Q: What are the two sequences?

A: The target is a CBS domain-containing protein from Lacimicrobium, possibly a single domain of it: MLVKDMKLHLAVHYVNGSDNTQTARALMRRHRIGALLVVDSEKSPTGIITSHDLLEVDDFVCTPVSLHASSPLITVTPDDSIRRVSELMMKQHCHHLVVVSGSEVTGMLSSLDIVNFYLQAYSTE

The starting binder is a nanobody: QVQLVETGGGLVQAGGSLRLSCVASGGPSNLDLYGWFRQAPGKERDFVAGIILSTGETYYQDSVKGRFTISRDNAKNTVYLQMNSLKPEDTAVYYCKARPSRPPRPGGRNGVWGRGTLVTVSS

Co-folded model of the target and the binder:
Amino acid sequence: MLVKDMKLHLAVHYVNGSDNTQTARALMRRHRIGALLVVDSEKSPTGIITSHDLLEVDDFVCTPVSLHASSPLITVTPDDSIRRVSELMMKQHCHHLVVVSGSEVTGMLSSLDIVNFYLQAYSTE
Amino acid sequence: QVQLVETGGGLVQAGGSLRLSCVASGGPSNLDLYGWFRQAPGKERDFVAGIILSTGETYYQDSVKGRFTISRDNAKNTVYLQMNSLKPEDTAVYYCKARPSRPPRPGGRNGVWGRGTLVTVSS
């Protein structure tokens, strides 16, 4: 079972590292998501910010996203096994990974996406 | 346990300069994300400036851009805030906050705060 066998969201939501954390919180609420890709001024991926990271914010209006994001990115490819992805999440203590194909971000994968995938696989058995 | 200690606060006339220091000491740490915050009496704690040590990227609140400069000395585990052209509205207790680039565990507290140092700018 490979990452490419999963039906993942193709739209990856992002913020600039220089955006304030209020913007990140609003996007998470608007789209009902728990994580955003963080990019620099050249749109290059630099990290990830999660709803858990926002619990530490003291000044949402002025504090930039980059000071609460995790970096560097932990990435996987569509050809990685779901077992390897699951082991990586456990080792890195994270619930979200970025899917890359070549040099391009193609998706974001959550631990819940893995749970949902296994539940659907068992229901067809 | 990692501790942060701020120094360099004091009384200065408007237009003057001060340099604050934030020294990290104590047990093992991979502190990477540093921020300076300030709190005036009766106000909330406001972001002032930040630096990411691993990349060198810096961030400033608009009201301090061009007047304040954040920098580091990795050999001394010290982050500085150079404050120039000080105004009475810069009067506050200044706090240093730092965290690792990756949290050591989900849901735990990631950042460490210093005790603060008072800056008073007289007119």
């Amino acid at each position: 079972m490979l990452v490419k066998d999963m039906k993942l969201h193709l739209a990856v939501h992002y913020v600039n590292g220089s955006d304030n954390t209020q913007t990140a919180r609003a996007l998470m609420r608007r789209h009902r998501i728990g994580a955003l890709l963080v990019v620099d001024s050249e749109k290059s991926p630099t990290g990830i910010i999660t709803s858990h990271d926002l619990l530490e914010v003291d000044d949402f209006v002025c504090t930039p996203v980059s000071l609460h994001a995790s970096s560097p990115l932990i990435t996987v490819t569509p050809d990685d096994s779901i077992r390897r992805v699951s082991e990586l999440m456990m080792k890195q203590h994270c619930h979200h990974l970025v899917v890359v194909s070549g040099s391009e971000v193609t998706g974001m994968l959550s631990s819940l996406d893995i749970v949902n995938f296994y539940l659907q696989a068992y229901s067809t058995e | 346990q990692v501790q942060l200690v701020e120094t360099g606060g004091g009384l200065v006339q408007a237009g003057g300069s001060l340099r604050l220091s934030c020294v990290a000491s104590g047990g093992p740490s991979n502190l990477d994300l540093y921020g300076w915050f300030r709190q005036a009496p009766g106000k909330e704690r406001d972001f002032v400036a930040g630096i990411i040590l691993s990349t060198g990227e810096t961030y400033y609140q608009d009201s301090v851009k061009g007047r304040f400069t954040i920098s580091r000395d990795n050999a001394k585990n010290t982050v500085y805030l150079q404050m120039n052209s000080l105004k009475p509205e810069d009067t506050a207790v200044y706090y240093c906050k730092a965290r690792p680039s990756r949290p050591p565990r989900p849901g735990g507290r990631n950042g460490v705060w210093g005790r603060g140092t008072l800056v008073t700018v007289s007119s």

Residues are numbered sequentially along each chain, not by an antibody scheme. The structures and binding effects described here may be plausible, but all are predicted, not measured.

Q: Where does the nanobody sit?

A: On a mix of helices and loops. Its framework meets the target's acidic Asp58 and Asp59 and the stretch from Cys62 to Leu67. CDR1 touches the target's Leu67 and CDR2 its Ser66, while CDR3 reaches Glu56, His68, Ser71, Pro72, Ile74 and His93.

Q: The first step changes the binder's arginine 99 to glycine, arginine 102 to glycine and glycine 111 to aspartate, all in CDR3. What happens?

A: Computed binding goes down sharply, and no reliable pose emerges. Arg99 lies against the target's His68 and hydrogen-bonds to its backbone, while Arg102 bonds to the backbone of Pro72 and rests on Ile74. Glycine has no side chain to do either job, and aspartate brings negative charge near the target's Glu56. Any of these could contribute.

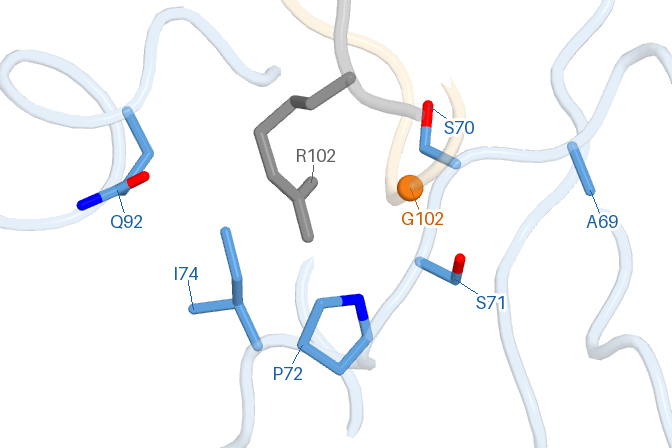
Arginine 102 to glycine, overlaid on the parent pose near the target's Ser71, Pro72 and Ile74, with the old side chain gray, the new residue orange and the target blue. Dashes in these pictures mark polar contacts in a single prediction; only those that persist from model to model count as bonds in the text.

Q: What about glycine 111 to tyrosine alone?

A: It is expected to hurt badly. Gly111 only grazes the target's Glu56, and with tyrosine the complex cannot be placed with confidence. A large ring may not fit at this end of CDR3.

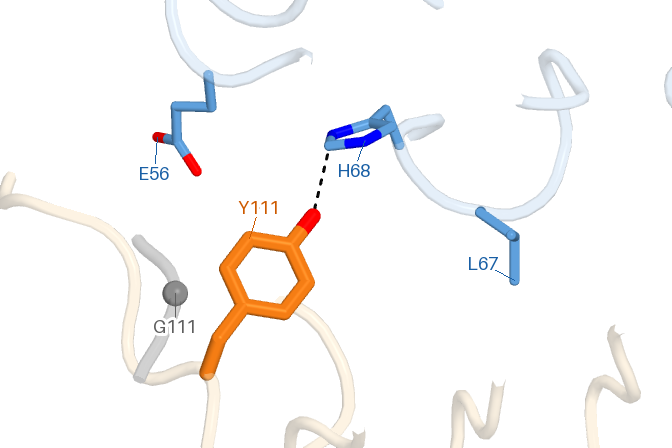
Glycine 111 to tyrosine, with the target's Glu56, Leu67 and His68.

Q: And tyrosine 34 to valine in CDR1, isoleucine 51 to phenylalanine in CDR2 and arginine 99 to valine?

A: Computed binding goes far down, leaving the pose uncertain. Tyr34 and Ile51 hardly touch the target's Leu67, though they may support the nanobody's own fold. Valine cannot supply Arg99's side-chain hydrogen bond to the backbone of His68, but the blame cannot be divided.

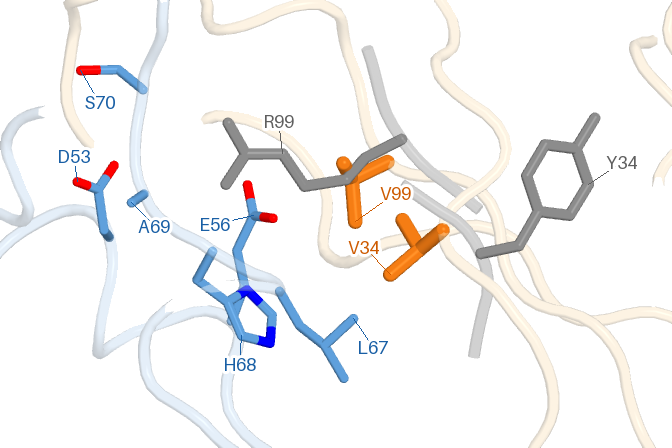
Arginine 99 to valine and tyrosine 34 to valine, near the target's Leu67 and His68.

Q: How about tyrosine 34 to arginine, with proline 104 to aspartate and glycine 108 to proline in CDR3?

A: This is expected to hurt greatly, and no dependable pose results. The original residues merely brush the target's Leu67, His93 and Glu56, respectively, so their contacts do not explain it. Moving a proline could reshape CDR3.

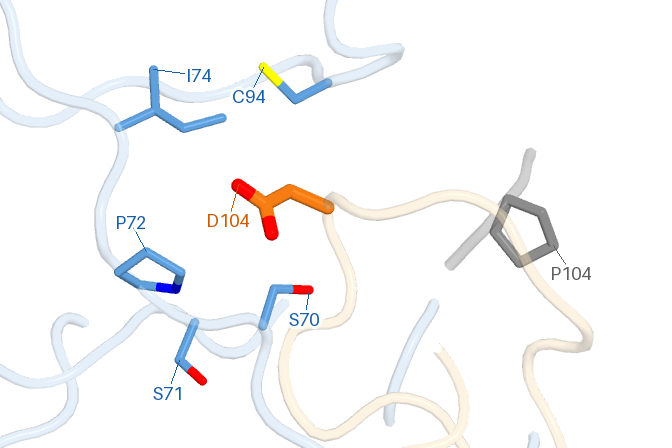
Proline 104 to aspartate, overlaid on the parent pose near the target's Ser71, Pro72 and Ile74.

Q: What does arginine 102 to glycine do by itself?

A: Computed binding goes down steeply, with no trustworthy pose. Removing the side chain that reaches the target's Pro72 and Ile74 is enough on its own. The lost contact, a floppier loop or both may be responsible.

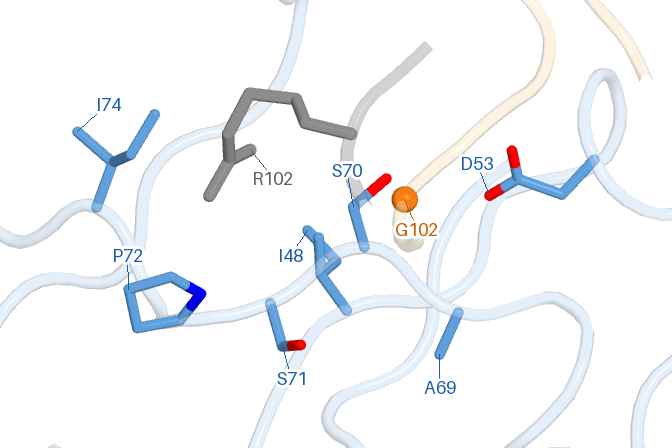
Arginine 102 to glycine, overlaid on the parent pose beside the target's Ser71, Pro72 and Ile74.

Q: Next come proline 104 to serine, arginine 105 to lysine and asparagine 110 to tyrosine, all in CDR3. How do they fare?

A: Computed binding goes up, and this becomes the parent sequence. Ser104, like the proline, only skims the target's His93, as does Lys105, where arginine has no steady contact. Tyr110 still lies against Glu56 but lacks the backbone hydrogen bond that Asn110 makes. These contacts do not explain the gain, and no single change can take the credit.

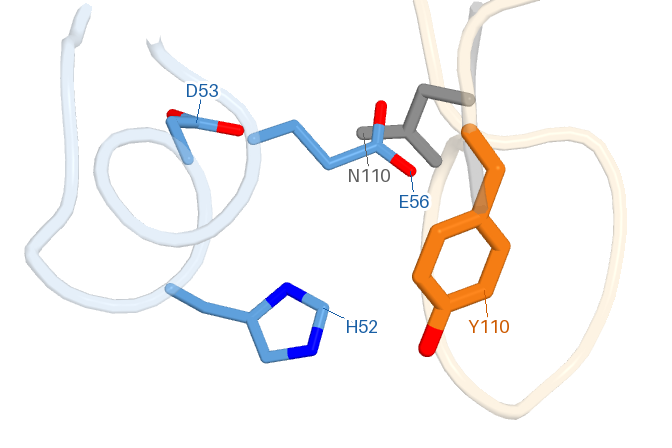
Asparagine 110 to tyrosine, with the target's His52, Asp53 and Glu56.

Q: From there, what about tyrosine 59 to histidine in CDR2, with arginine 109 to tryptophan and tyrosine 110 to glycine in CDR3?

A: Together they are expected to hurt. His59 keeps the hydrogen bond to the target's Ser66 and contact with Pro64, but the smaller ring no longer covers Ser18 or Leu67. Trp109 gives up Arg109's salt bridge to Asp53 and its hydrogen bonds to Ser70 and the backbone of His68 and Ala69. Gly110 scarcely reaches Glu56. Each loss may play a part.

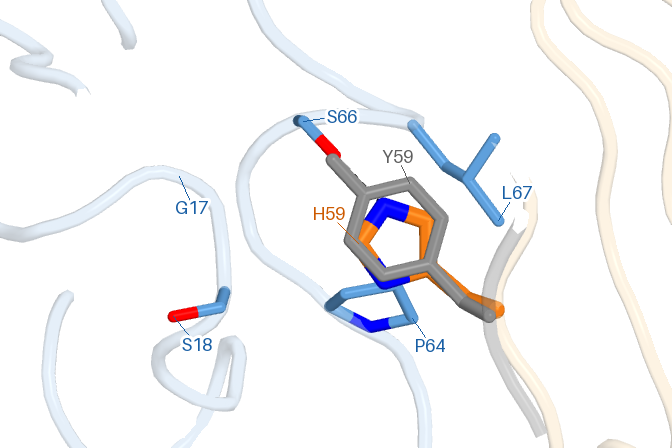
Tyrosine 59 to histidine, with the target's Ser18, Pro64, Ser66 and Leu67.

Q: And serine 104 to histidine, arginine 109 to glycine and glycine 111 to tyrosine?

A: There is a large drop in computed binding, and the pose is unresolved. Ser104 has little contact to lose, but Arg109's salt bridge to the target's Asp53 is removed. Gly111, whose backbone now bonds to Glu56, becomes the tyrosine already predicted to be damaging alone.

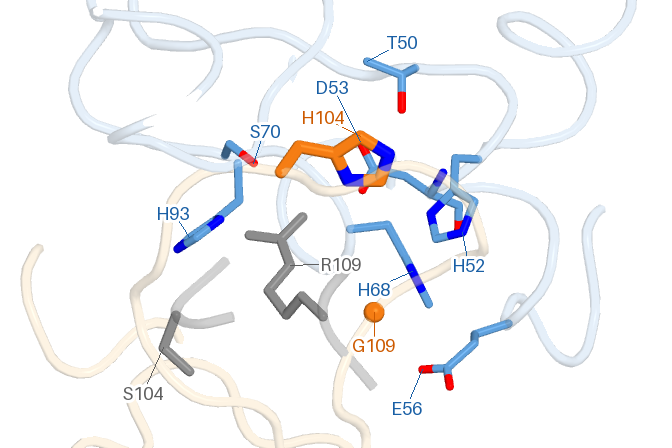
Serine 104 to histidine and arginine 109 to glycine, overlaid on the parent pose near the target's Asp53, Ser70 and His93.

Q: What comes of leucine 33 to lysine, in CDR1?

A: It is expected to help, and joins the parent sequence. Lysine lies against the target's Leu67 as leucine does, and adds hydrogen bonds to Ser71 and the backbone of Ala69. Its carbon chain apparently preserves the nonpolar contact while its amino tip reaches polar partners beyond.

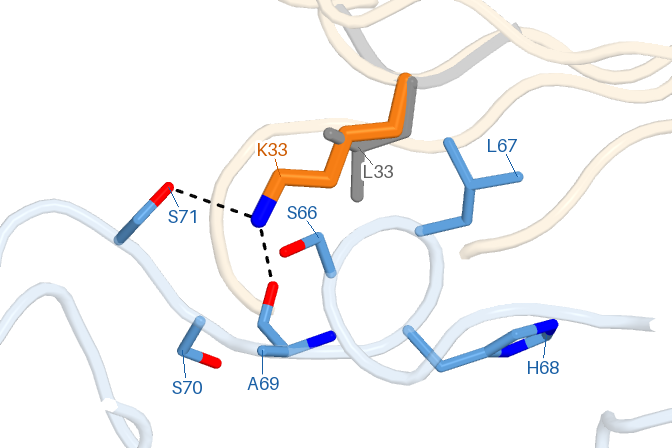
Leucine 33 to lysine, with the target's Leu67, Ala69 and Ser71.

Q: And glycine 50 to threonine, in CDR2?

A: Computed binding goes down heavily. Gly50 barely meets the target's Leu67, whereas threonine presses on Ser66 and hydrogen-bonds to it. But the binder's Phe37 shifts from Asp58 to Cys62 and Leu67, and its Phe47 loses a backbone bond to Asp59. The added bulk seems to displace the framework, costing more than the new bond returns.

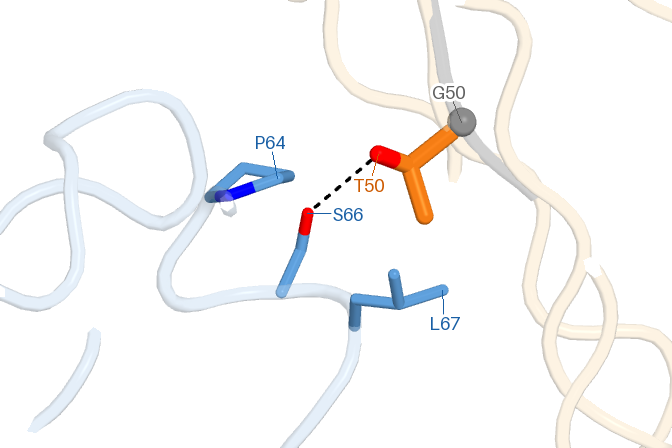
Glycine 50 to threonine, with the earlier binder overlaid on the new pose near the target's Pro64, Ser66 and Leu67.

Q: What about tyrosine 110 to glutamine?

A: Computed binding holds about level, so the parent sequence stays. In that parent, Tyr110 now rests on the target's His52 and hydrogen-bonds to His52 and Asp53. Gln110 trades these for a backbone bond to Glu56, which suggests the ring is dispensable.

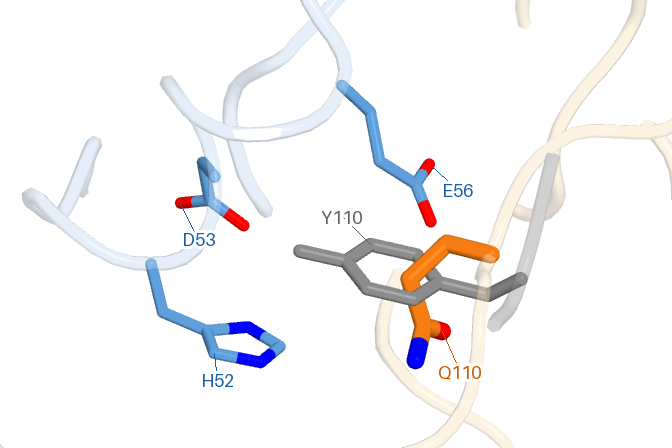
Tyrosine 110 to glutamine, with the target's His52, Asp53 and Glu56.

Q: And arginine 102 to tyrosine?

A: It is expected to make little difference and is not kept. Arg102 bonds to the backbone of the target's Ser71 and Pro72 and touches Ile74. Tyrosine lies along Ser70, Ser71, Pro72 and Ile74, bonding to the backbone of the latter two. Given the glycine result, reach and hydrogen bonding seem to matter more here than charge.

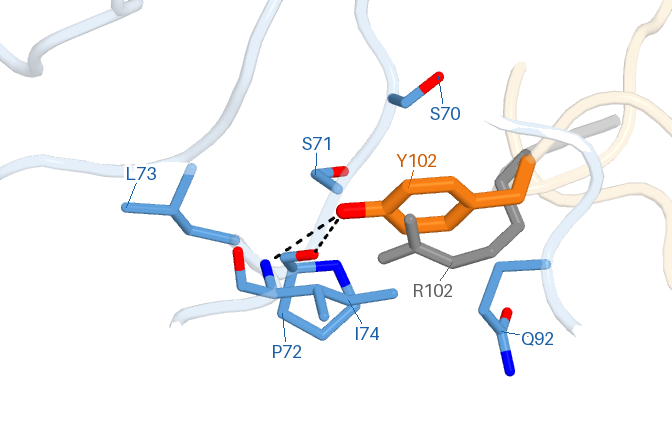
Arginine 102 to tyrosine, with the target's Ser70, Ser71, Pro72 and Ile74.

Q: How does tyrosine 110 to arginine fare?

A: Computed binding is essentially unchanged, and tyrosine stays. Arg110 loses the contacts with the target's His52 and Asp53 and only brushes Glu56. Meanwhile the binder's Arg99 gains a salt bridge to Glu56 and loses its bond to the backbone of His68. Extra positive charge near this acidic patch brings no evident benefit.

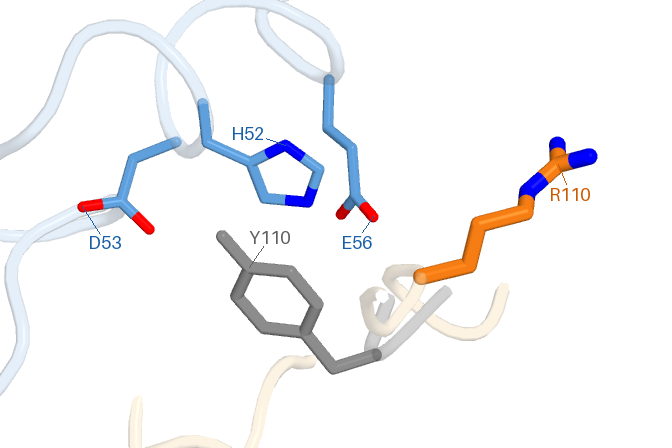
Tyrosine 110 to arginine, with the target's His52, Asp53 and Glu56.

Q: What about lysine 33 to methionine and arginine 99 to valine, plus proline 103 to tyrosine in CDR3?

A: The set is expected to hurt severely, and yields no convincing pose. Methionine lacks lysine's amino tip for the target's Ala69 and Ser71. Valine cannot replace Arg99's bond to His68 or the salt bridge it makes to Asp53 in this parent. Pro103 only grazes Ser70, Gln92 and His93, but may shape the loop. Their separate effects are unknown.

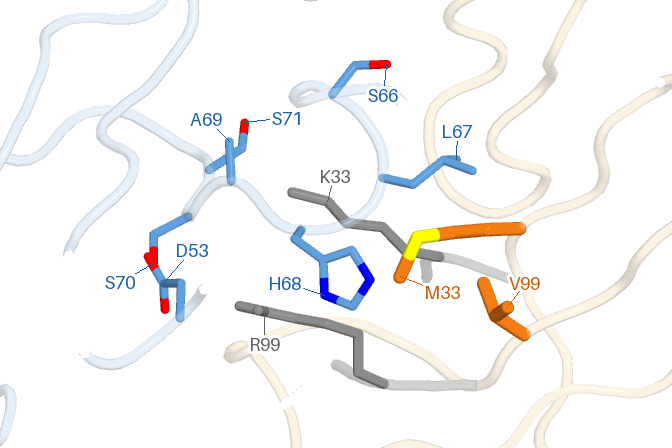
Lysine 33 to methionine and arginine 99 to valine, near the target's Asp53, His68, Ala69 and Ser71.

Q: And lysine 33 to asparagine?

A: Down goes computed binding. Asparagine still touches the target's Leu67 and bonds to its backbone, but the bonds to Ala69 and Ser71 disappear. The binder's Arg99 picks up Glu56 and the Leu67 backbone without making up the loss. Polarity alone seems insufficient at 33, where lysine's length, and perhaps its charge, counts.

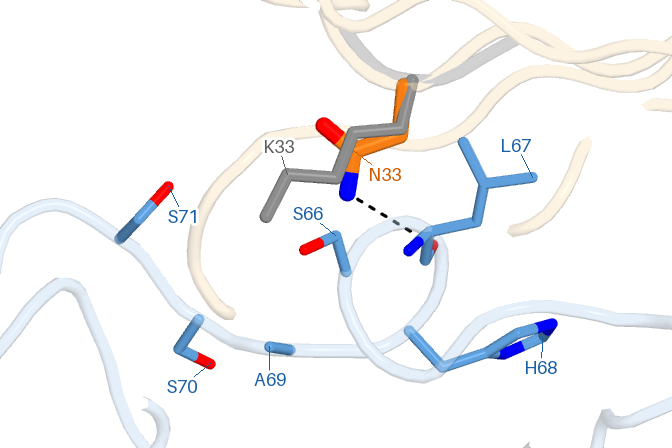
Lysine 33 to asparagine, with the target's Leu67, Ala69 and Ser71.

Q: What follows from arginine 102 to asparagine, proline 106 to threonine and tyrosine 110 to alanine, all in CDR3?

A: They are expected to hurt. Asn102 loses the bonds to the target's Ser71 and Pro72 and hardly reaches Ile74. Thr106 gives up proline's contact with His93, and Ala110 swaps His52 and Asp53 for a backbone bond to Glu56. The result fits a need for reach at 102, without isolating it.

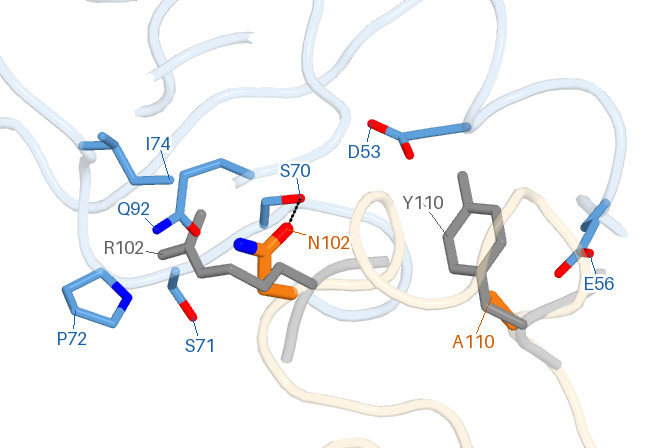
Arginine 102 to asparagine and tyrosine 110 to alanine, with the target's Asp53, Glu56, Ser71, Pro72 and Ile74.

Q: And glycine 108 to glutamate, tyrosine 110 to asparagine and glycine 111 to proline?

A: Computed binding stays about the same, and the parent sequence stands. Glu108 has no steady contact, where glycine grazes the target's His52. Asn110 lets go of His52 and Asp53, and Pro111 leans on Glu56 in place of glycine's backbone bond. In this company, at least, position 111 accepts a compact residue other than glycine.

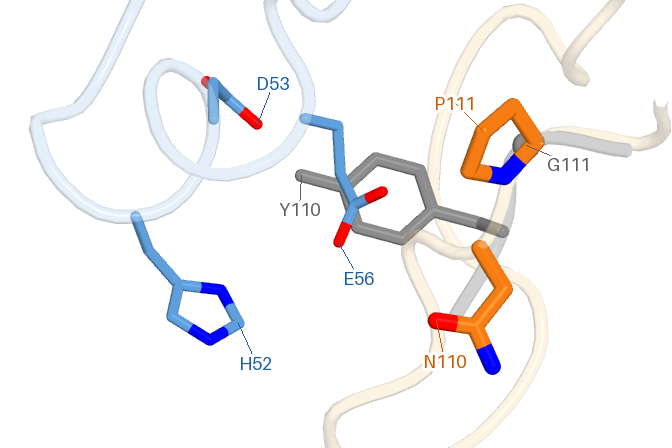
Tyrosine 110 to asparagine and glycine 111 to proline, with the target's His52, Asp53 and Glu56.

Q: Which design comes out best?

A: The one carrying leucine 33 to lysine, proline 104 to serine, arginine 105 to lysine and asparagine 110 to tyrosine. Its computed binding is far above the start's, with a confidently modelled interface: QVQLVETGGGLVQAGGSLRLSCVASGGPSNLDKYGWFRQAPGKERDFVAGIILSTGETYYQDSVKGRFTISRDNAKNTVYLQMNSLKPEDTAVYYCKARPSRPSKPGGRYGVWGRGTLVTVSS

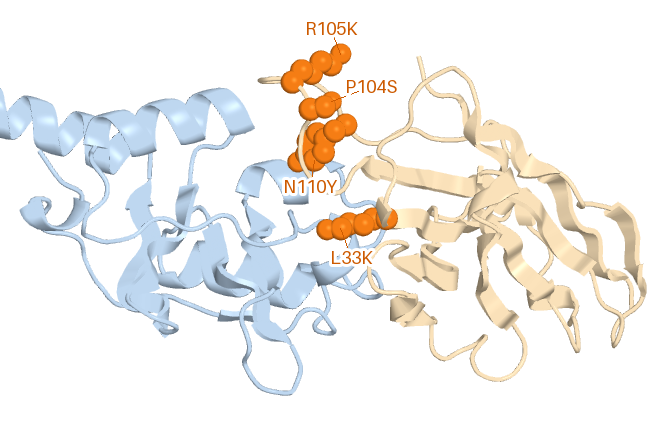
The whole final complex, with the target pale blue, the binder pale orange and side chains that differ from the start as orange spheres.

Q: So what does this target want from a binder?

A: The predictions favor long side chains that can hydrogen-bond along the target's stretch from Leu67 to Ile74. That means lysine at binder position 33, reaching Ala69 and Ser71, and arginine or tyrosine at 102, reaching Pro72 and Ile74. Arg99, spanning the target's Asp53 and His68, and Arg109 also look worth keeping, though each is only ever replaced alongside other changes.

The rest of the modelled interface rests on the binder's Phe47 and Tyr59 around the target's Pro64, its Phe37, Lys97 and Trp113 at Asp58, and its Ser101 at Ser71. Of these, only Tyr59 is varied, and never alone. Position 110 is permissive, taking tyrosine, glutamine or arginine about equally.

The predictions argue against shortening the side chain at 33 or 102, placing a large ring at 111, and adding bulk at Gly50, where even a new hydrogen bond comes with a shifted framework and much weaker computed binding.